# Fitting a nanobody to a Pseudomonadota HIT domain protein

A tryptophan sits on a strand beside an alanine-rich helix, its broad ring a landmark among small side chains. This site belongs to a HIT domain-containing protein from Pseudomonadota, the target for a nanobody of 121 residues.

The target sequence, which may be one domain of the protein: MVHATILKFGYPQSLVRSYDHWMVQLRPKQATLGALVVIAKEEATAFSALSQAAAAEFHQVVCDVEQVLGQVFDYQKINWLMLMMVDPHVHFHVLPRYDGPRSWGGHGFTDPGWPGLPDLSHDQPGDGAIHHSLMAALCAAFSGHQASDAPS

The starting nanobody: QVQLQESGGGLVQPGGSLRLSCAASGRTGTIIASSWFRQAPGKEREFVAVAAWDEAYIFYADSVQGRFTVSRDDAKNTVYLQMNSLKPEDTAVYYCAITVLGADDRVVAYWGQGTQVTVSS

In silico complex, binder last:
């Protein structure tokens, strides 16, 4: 069983990679191109309640996410935001940040908050082909990615 | 389990062309997309292209737009990457990936072994 925050962000169709303690999901609203939500599988509703095992695995998740996003998108900075206001379980909005417009399949994407705070409510082309293409590229990139802790 | 066989790499002069092939075999399930990535020596792997299996969309990295074309032969379960106007910076190992829809609505990807493309005078 998956908790309500995982379901809210579109599981199972949004699932890019599952770890022992974390889900990496494509963010439904692409506030910036390639935006993800990284969600603890545990039902912890405070950051301090996250288990030590999940906290330890988080380093690997962060390394993989940043490397995979770097394979697919030409971003300048990345933001990891833990807010937990409406959706109560431990999760991060992961937003690649861009210093100008980018395109994905001929569709323009912007980052209206650059270089300041991201605009989490910014919603960009949401047609199914764009979402499916992002899922396909990201799932492929994660599938081919070697864990950052292992020497290549 | 899906198995991918890549071919068509080699040595080519700047301005030349190559066509890479990636043949899928085994129990593939429902294929939803194919992707190409490349990795140059000393660099991180980078995205090249993604295409829907039904060709509803084809998306390219900016660095290859207009020079590379993805196509496929459904009868052979084979994906092609036509690379034209090749530049030395296109030198890399090229990998194909096939993305399938699994039984539980999860998306799963399979990778080829990679094929070397070298562009030098």
């Amino acid at each position: 069983m998956v908790h309500a925050t995982i379901l809210k962000f579109g599981y199972p169709q949004s699932l890019v990679r599952s770890y022992d303690h974390w889900m990496v999901q494509l963010r439904p609203k692409q506030a910036t191109l390639g935006a993800l939500v990284v969600i603890a599988k545990e039902e912890a509703t405070a950051f301090s309640a996250l288990s030590q095992a999940a906290a330890a695995e988080f380093h690997q998740v962060v390394c993989d996410v940043e490397q995979v996003l770097g394979q697919v998108f030409d971003y300048q900075k990345i933001n990891w935001l833990m807010l937990m206001m409406v959706d109560p379980h431990v999760h991060f909005h992961v937003l690649p940040r861009y210093d100008g417009p980018r395109s994905w399949g001929g569709h323009g994407f912007t980052d209206p908050g650059w270089p300041g705070l991201p605009d989490l409510s910014h919603d960009q082309p949401g047609d199914g082909a764009i979402h499916h293409s992002l899922m396909a590229a990201l799932c492929a990139a994660f599938s081919g990615h070697q864990a950052s802790d292992a020497p290549s | 389990q899906v198995q991918l066989q890549e071919s068509g790499g080699g040595l080519v002069q700047p301005g030349g062309s190559l066509r890479l092939s990636c043949a899928a075999s085994g129990r593939t399930g429902t294929i939803i997309a194919s992707s190409w990535f490349r990795q140059a020596p000393g660099k991180e792997r980078e995205f090249v292209a993604v295409a829907a299996w039904d060709e509803a969309y084809i998306f390219y990295a900016d660095s290859v737009q207009g020079r590379f074309t993805v196509s496929r032969d459904d009868a052979k379960n084979t994906v092609y990457l036509q690379m034209n106007s090749l530049k030395p910076e296109d030198t890399a190992v090229y990998y194909c990936a096939i993305t399938v829809l699994g039984a539980d609505d999860r998306v799963v990807a399979y990778w080829g072994q990679g094929t070397q493309v070298t562009v030098s005078s």

All the structures and effects on binding described here are computer predictions, with no laboratory measurement behind them. Residues are numbered sequentially along each chain, without an antibody numbering scheme.

At the start, the nanobody's CDR2 loop lies against the target's Trp104 and the near end of the helix, around Ser133. CDR3 and several framework residues cover the far end, around Ala140. Each trial makes replacements in the parent, meaning the best design so far.

1. What happens with S35M/T99L/V107F? Ser35 in CDR1 grazes the target's Ala136, Ala137 and Ala140, while in CDR3, Thr99 brushes Ala136 and Val107 rests on Cys139. The combination is expected to reduce affinity sharply, and the model cannot place the nanobody reliably. All three side chains grow, so crowding against the helix is plausible, though none can be blamed individually.

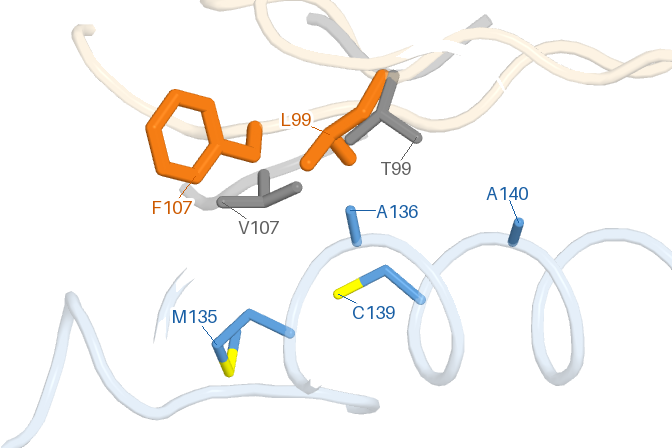
V107F and T99L are laid onto the parent's pose near the target's Met135, Ala136, Cys139 and Ala140, with old side chains gray, new ones orange and target residues blue. These views use one predicted model apiece and draw its polar contacts as dashes; the text goes by what most predictions agree on, which may be fewer bonds.

2. How does T99V fare alone? The binder's Thr99 only skims the target's Ala136. This variant is less likely to bind, by the model, and has no dependable pose. Valine is nearly the same shape as threonine but has a methyl in place of the hydroxyl, which suggests that the polar group matters, perhaps in supporting CDR3.

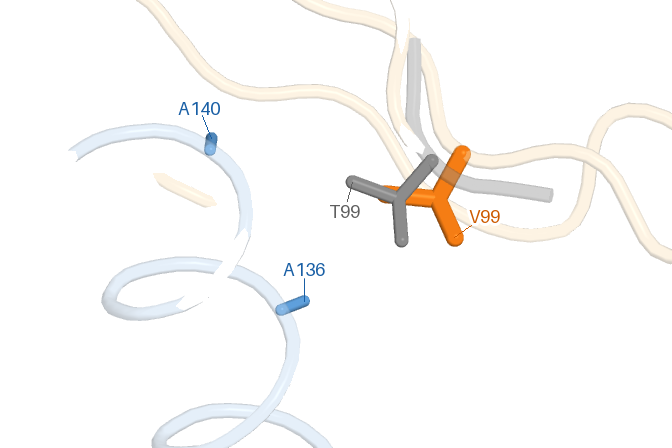
T99V is laid onto the parent's pose beside the target's Ala136 and Ala140.

3. What does F59L/R106Y/V107T do? Phe59 in CDR2 lies against the target's Trp104, Gly105 and Ser133. In CDR3, Arg106 meets Leu15 and Val107 meets Cys139. The set is expected to hurt badly, leaving the binding position uncertain. An aromatic ring, a positive charge and a nonpolar contact all change at once, so the cause cannot be separated out.

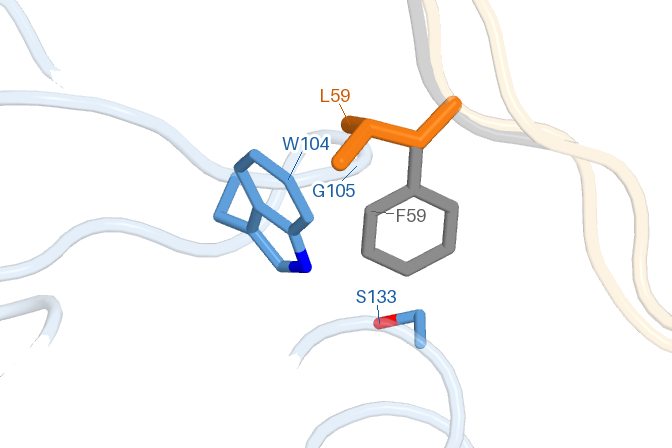
F59L is laid onto the parent's pose near the target's Trp104, Gly105 and Ser133.

4. Where does A33V/V107Y/Y110F lead? Ala33 in CDR1 lightly touches the target's Ala136, Val107 sits on Cys139, and Tyr110 in CDR3 brushes Ser143. By the model, the variant is far less likely to bind, and no convincing complex emerges. Extra bulk at 33 or 107 could hold the binder off the helix, but this trial isolates neither.

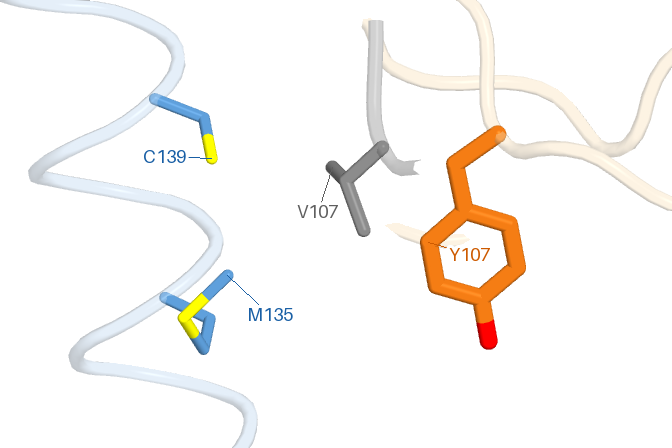
V107Y is laid onto the parent's pose next to the target's Met135 and Cys139.

5. What about S35G/Y57P/A109H? Ser35 grazes the target's helix alanines, and Tyr57 in CDR2 covers Ala129, His132 and Ser133. Ala109 in CDR3 rests on Ala140, with a backbone hydrogen bond to Ser143. A large drop in affinity is expected, and the pose is unresolved. Glycine loosens a backbone, proline constrains one, and histidine needs more room than alanine, so any of them could contribute.

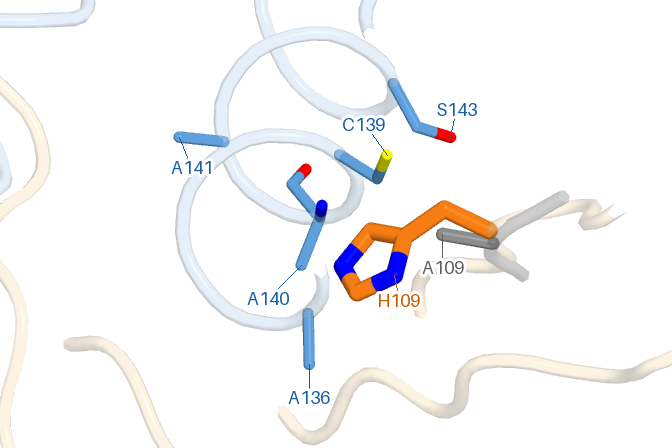
A109H is laid onto the parent's pose among the target's Ala136, Cys139, Ala140, Ala141 and Ser143.

6. Does A52S make a difference? Ala52 in CDR2 has no lasting contact with the target in this parent. The replacement is expected to hurt, and the model no longer settles on a pose. The contacts do not explain why.

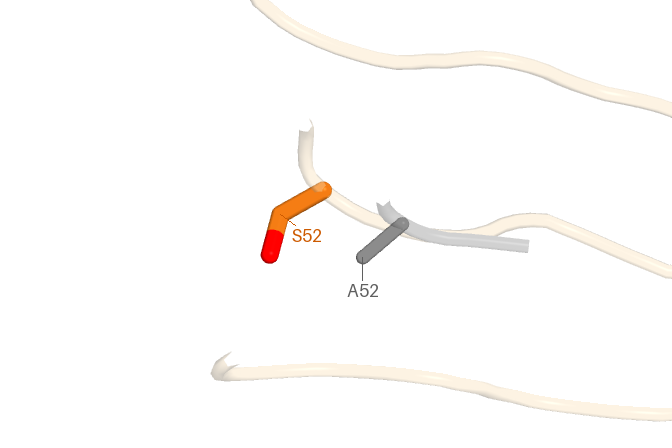
A52S is shown with no target residue close enough to be drawn.

7. What comes of Y57I/G102L/D105G? Tyr57 lies on the target's Ala129, His132 and Ser133. In CDR3, Gly102 makes no regular contact and Asp105 just reaches Pro12 and Gln13. Together the replacements are expected to enhance affinity greatly, and this design becomes the parent. The nanobody shifts, setting Ile57 against the target's Gly105 and Ser133. The binder's Ile32 now meets His132, and its Ala52 meets His132 and Ser133. Leu102 stays clear of the target, and the binder's new Gly105 remains marginal. A more compact side chain at 57 may let CDR1 and CDR2 settle closer, but the CDR3 changes could matter too.

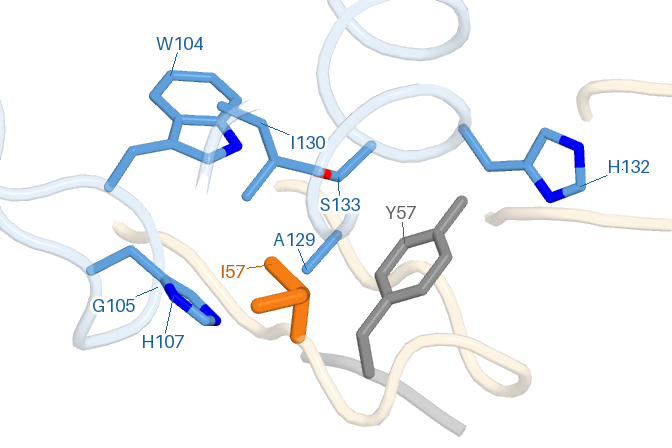
Y57I is shown with the target's Trp104, Gly105, His107, Ala129, His132 and Ser133.

8. What does F59L do by itself? In the new parent, Phe59 leans on the target's Trp104. Leucine here is expected to reduce affinity considerably. It still reaches Trp104, but the framework's Phe47 loses the target's Val72. A branched side chain may sit against the tryptophan differently from a flat ring, disturbing the neighboring fit.

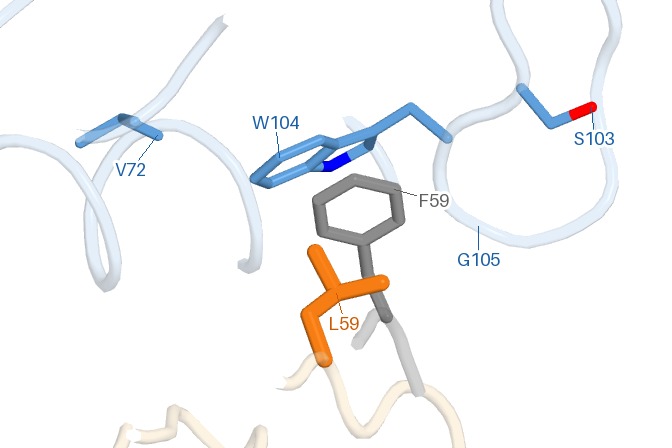
F59L is shown beside the target's Val72, Ser103, Trp104 and Gly105.

9. How does the design respond to L101I? Leu101 in CDR3 has no sustained contact with the target. The variant is much less likely to bind, by the model. Ile101 makes no steady contact either, yet CDR2 changes: Ile57 gains the target's Ala129, Ala52 leaves His132 and Ser133, and Asp54 loses a hydrogen bond to His132. Branching closer to the backbone may reshape CDR3 and indirectly move the other loops.

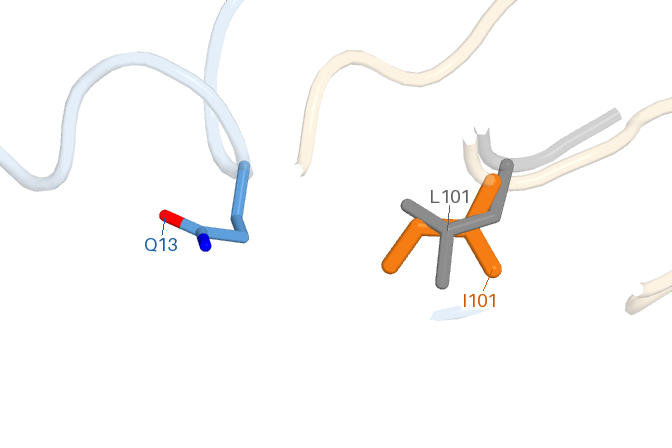
L101I is shown with the target's Gln13.

10. What is the effect of A33D? The binder's Ala33 sits at the edge of contact with the target's His132 and Ala136. Aspartate is expected to hurt severely, and no reliable pose is found. The likely problem is a larger, charged group pressed toward a mostly nonpolar stretch of helix, with little to compensate for the water it gives up.

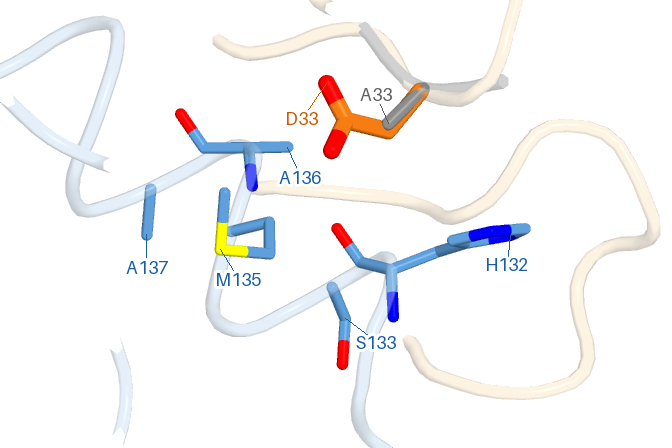
A33D is laid onto the parent's pose facing the target's His132, Ser133, Met135, Ala136 and Ala137.

11. And T99I? The binder's Thr99 now rests squarely on the target's Ala136. The model makes this variant far less likely to bind and cannot position it with confidence. Like valine and leucine, isoleucine removes the hydroxyl, and it also adds bulk. The position seems to need a small, polar side chain, although no hydrogen bond to the target accounts for that.

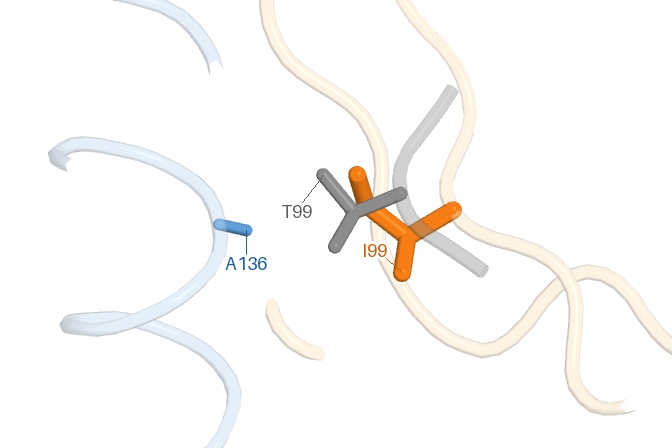
T99I is laid onto the parent's pose beside the target's Ala136.

12. Does I32L change anything? Ile32 in CDR1 lies against the target's His132. The replacement is expected to reduce affinity substantially. Leu32 keeps that contact and the binder's Ile57 gains Ala129, but Ala52 comes away from His132 and Ser133, and Glu55 from Ile130. Leucine and isoleucine are isomers, so the branching pattern probably influences how neighboring CDR2 is seated.

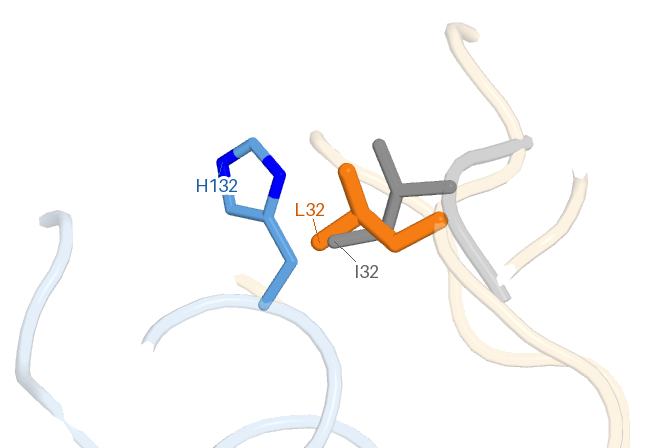
I32L is shown next to the target's His132.

13. What does A52S do in the present parent? Ala52 now touches the target's His132 and Ser133. This time serine is expected to enhance affinity, and it is carried forward. Ser52 moves onto Ala129, the binder's Val50 gains Ser133, and Ile57 extends to His107 and Ala129. Meanwhile the binder's Asp54 gives up its hydrogen bond to His132, and Glu55 leaves Ala129 and Ile130. Closer seating of Val50 and Ile57 may outweigh those losses. The contrast with trial 6 suggests that serine's value depends on the shifted pose.

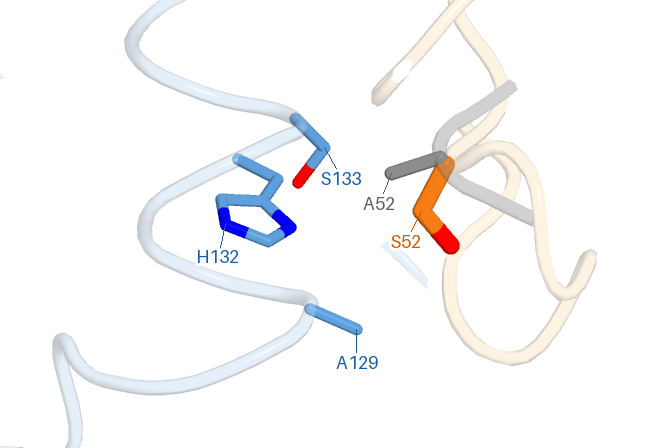
A52S is shown with the target's Ala129, His132 and Ser133.

14. How does I57E play out? The binder's Ile57 now nestles between the target's strand and helix, touching Gly105, His107, Ala129, Ile130 and Ser133. Glutamate is expected to hurt a great deal. It retains only Ala129 and comes close to the target's Asp127, while the framework's Trp111 loses a hydrogen bond to Ser143. Lost nonpolar packing and repulsion between negative charges are both likely causes.

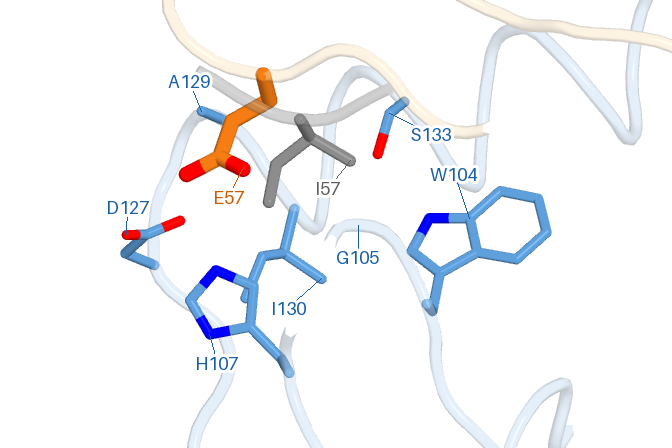
I57E is shown among the target's Gly105, His107, Asp127, Ala129, Ile130 and Ser133.

15. How does F59L fare with Ser52 in place? Phe59 still rests on the target's Trp104. Once again, leucine leaves the design much less likely to bind, by the model. Leu59 touches both Trp104 and the target's Gly105, but the binder's Val50 loses Ala137, Ser52 loses Ala129, and Ile57 loses His107. As before, leucine seems to maintain its own contact at the expense of those around it.

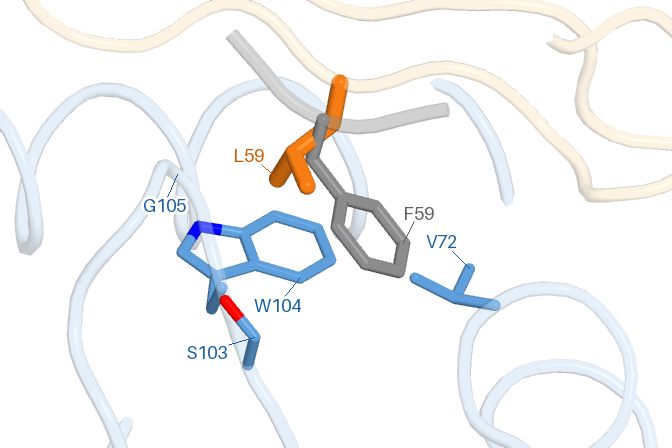
F59L is shown in the Ser52 parent with the target's Val72, Ser103, Trp104 and Gly105.

16. What if the replacement is F59S? It removes the same phenylalanine ring from the target's Trp104. Affinity is expected to stay about the same, and the parent is kept. Ser59 touches Trp104 and hydrogen bonds to the backbone of the target's Gly105. The binder's Phe47 gains contact with Trp104 and a backbone hydrogen bond with Gln71, while Val50 loses Ala137 and Ile57 loses Gly105 and His107. The ring therefore looks dispensable when other interactions compensate, which leucine, lacking a hydroxyl, apparently fails to achieve.

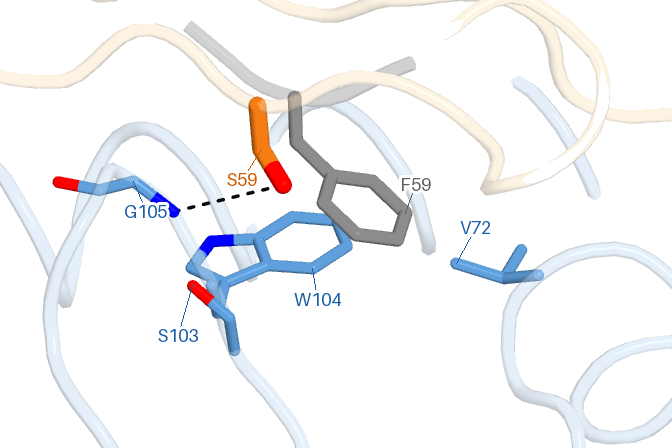
F59S is shown beside the target's Val72, Ser103, Trp104 and Gly105.

17. What follows from S35G/A97G/D104N? The binder's Ser35 grazes the target's Ala136 and Ala140, and in CDR3, Ala97 brushes Ala140 and Asp104 brushes Pro12. The combination is expected to reduce affinity steeply, with no trustworthy pose. The glycines may loosen the structure facing the helix, but the lost charge cannot be ruled out.

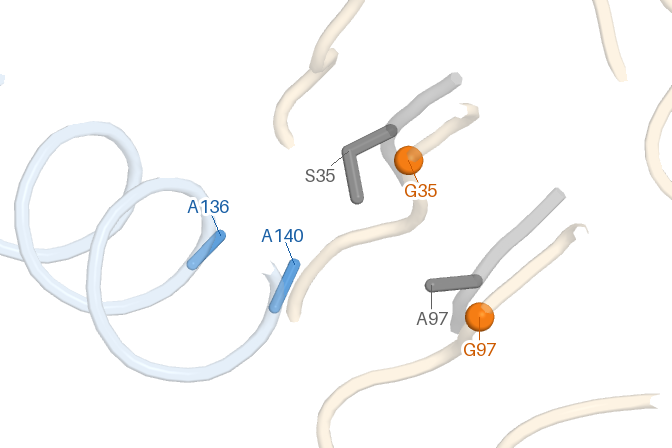
S35G and A97G are laid onto the parent's pose near the target's Ala136 and Ala140.

The best design overall comes from trial 13 and carries A52S/Y57I/G102L/D105G. It has a confidently modelled interface and is far more likely to bind than the starting nanobody, by the model.

Its sequence: QVQLQESGGGLVQPGGSLRLSCAASGRTGTIIASSWFRQAPGKEREFVAVASWDEAIIFYADSVQGRFTVSRDDAKNTVYLQMNSLKPEDTAVYYCAITVLLADGRVVAYWGQGTQVTVSS

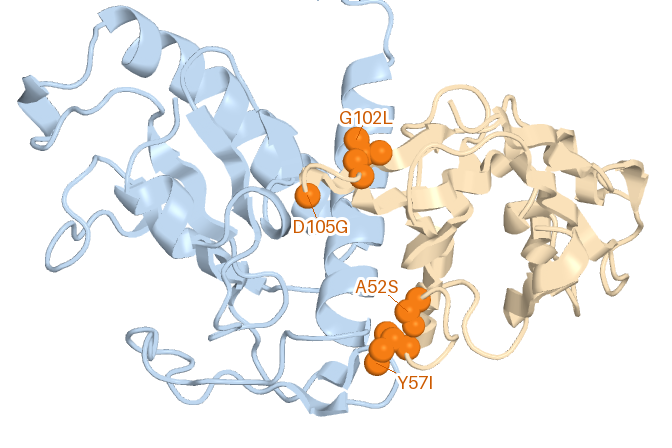
The whole final complex is shown with the target pale blue, the binder pale orange and the side chains that differ from the start as orange spheres.

The predictions favor a binder that lies close along the target's helix while covering Trp104. Between strand and helix, they favor a compact nonpolar side chain at binder position 57, here isoleucine, supported by Val50 and, in this pose, Ser52. Beside the target's Trp104, position 59 can be phenylalanine or a hydrogen-bonding serine. The binder's Ile32 suits His132, and its small Ala33 and Thr99 suit the surface around Ala136.

Farther along, the binder's Val107 meets Met135, Ala109 meets Cys139 and Ala140, and the framework aromatics Phe37 and Trp111 flank Ala140. Phe47 covers the target's Val72, and hydrogen bonds run from Trp111 to Ser143 and from Glu44 to Gln67. These contacts were not tested individually, nor was the possible repulsion between the binder's Asp62 and the target's Asp74.

The predictions disfavor negative charge at binder positions 33 and 57, leucine at 59, and purely nonpolar replacements at 99. They also argue against exchanging leucine and isoleucine at 32 or 101, where side-chain shape appears to matter even without a change in direct contacts.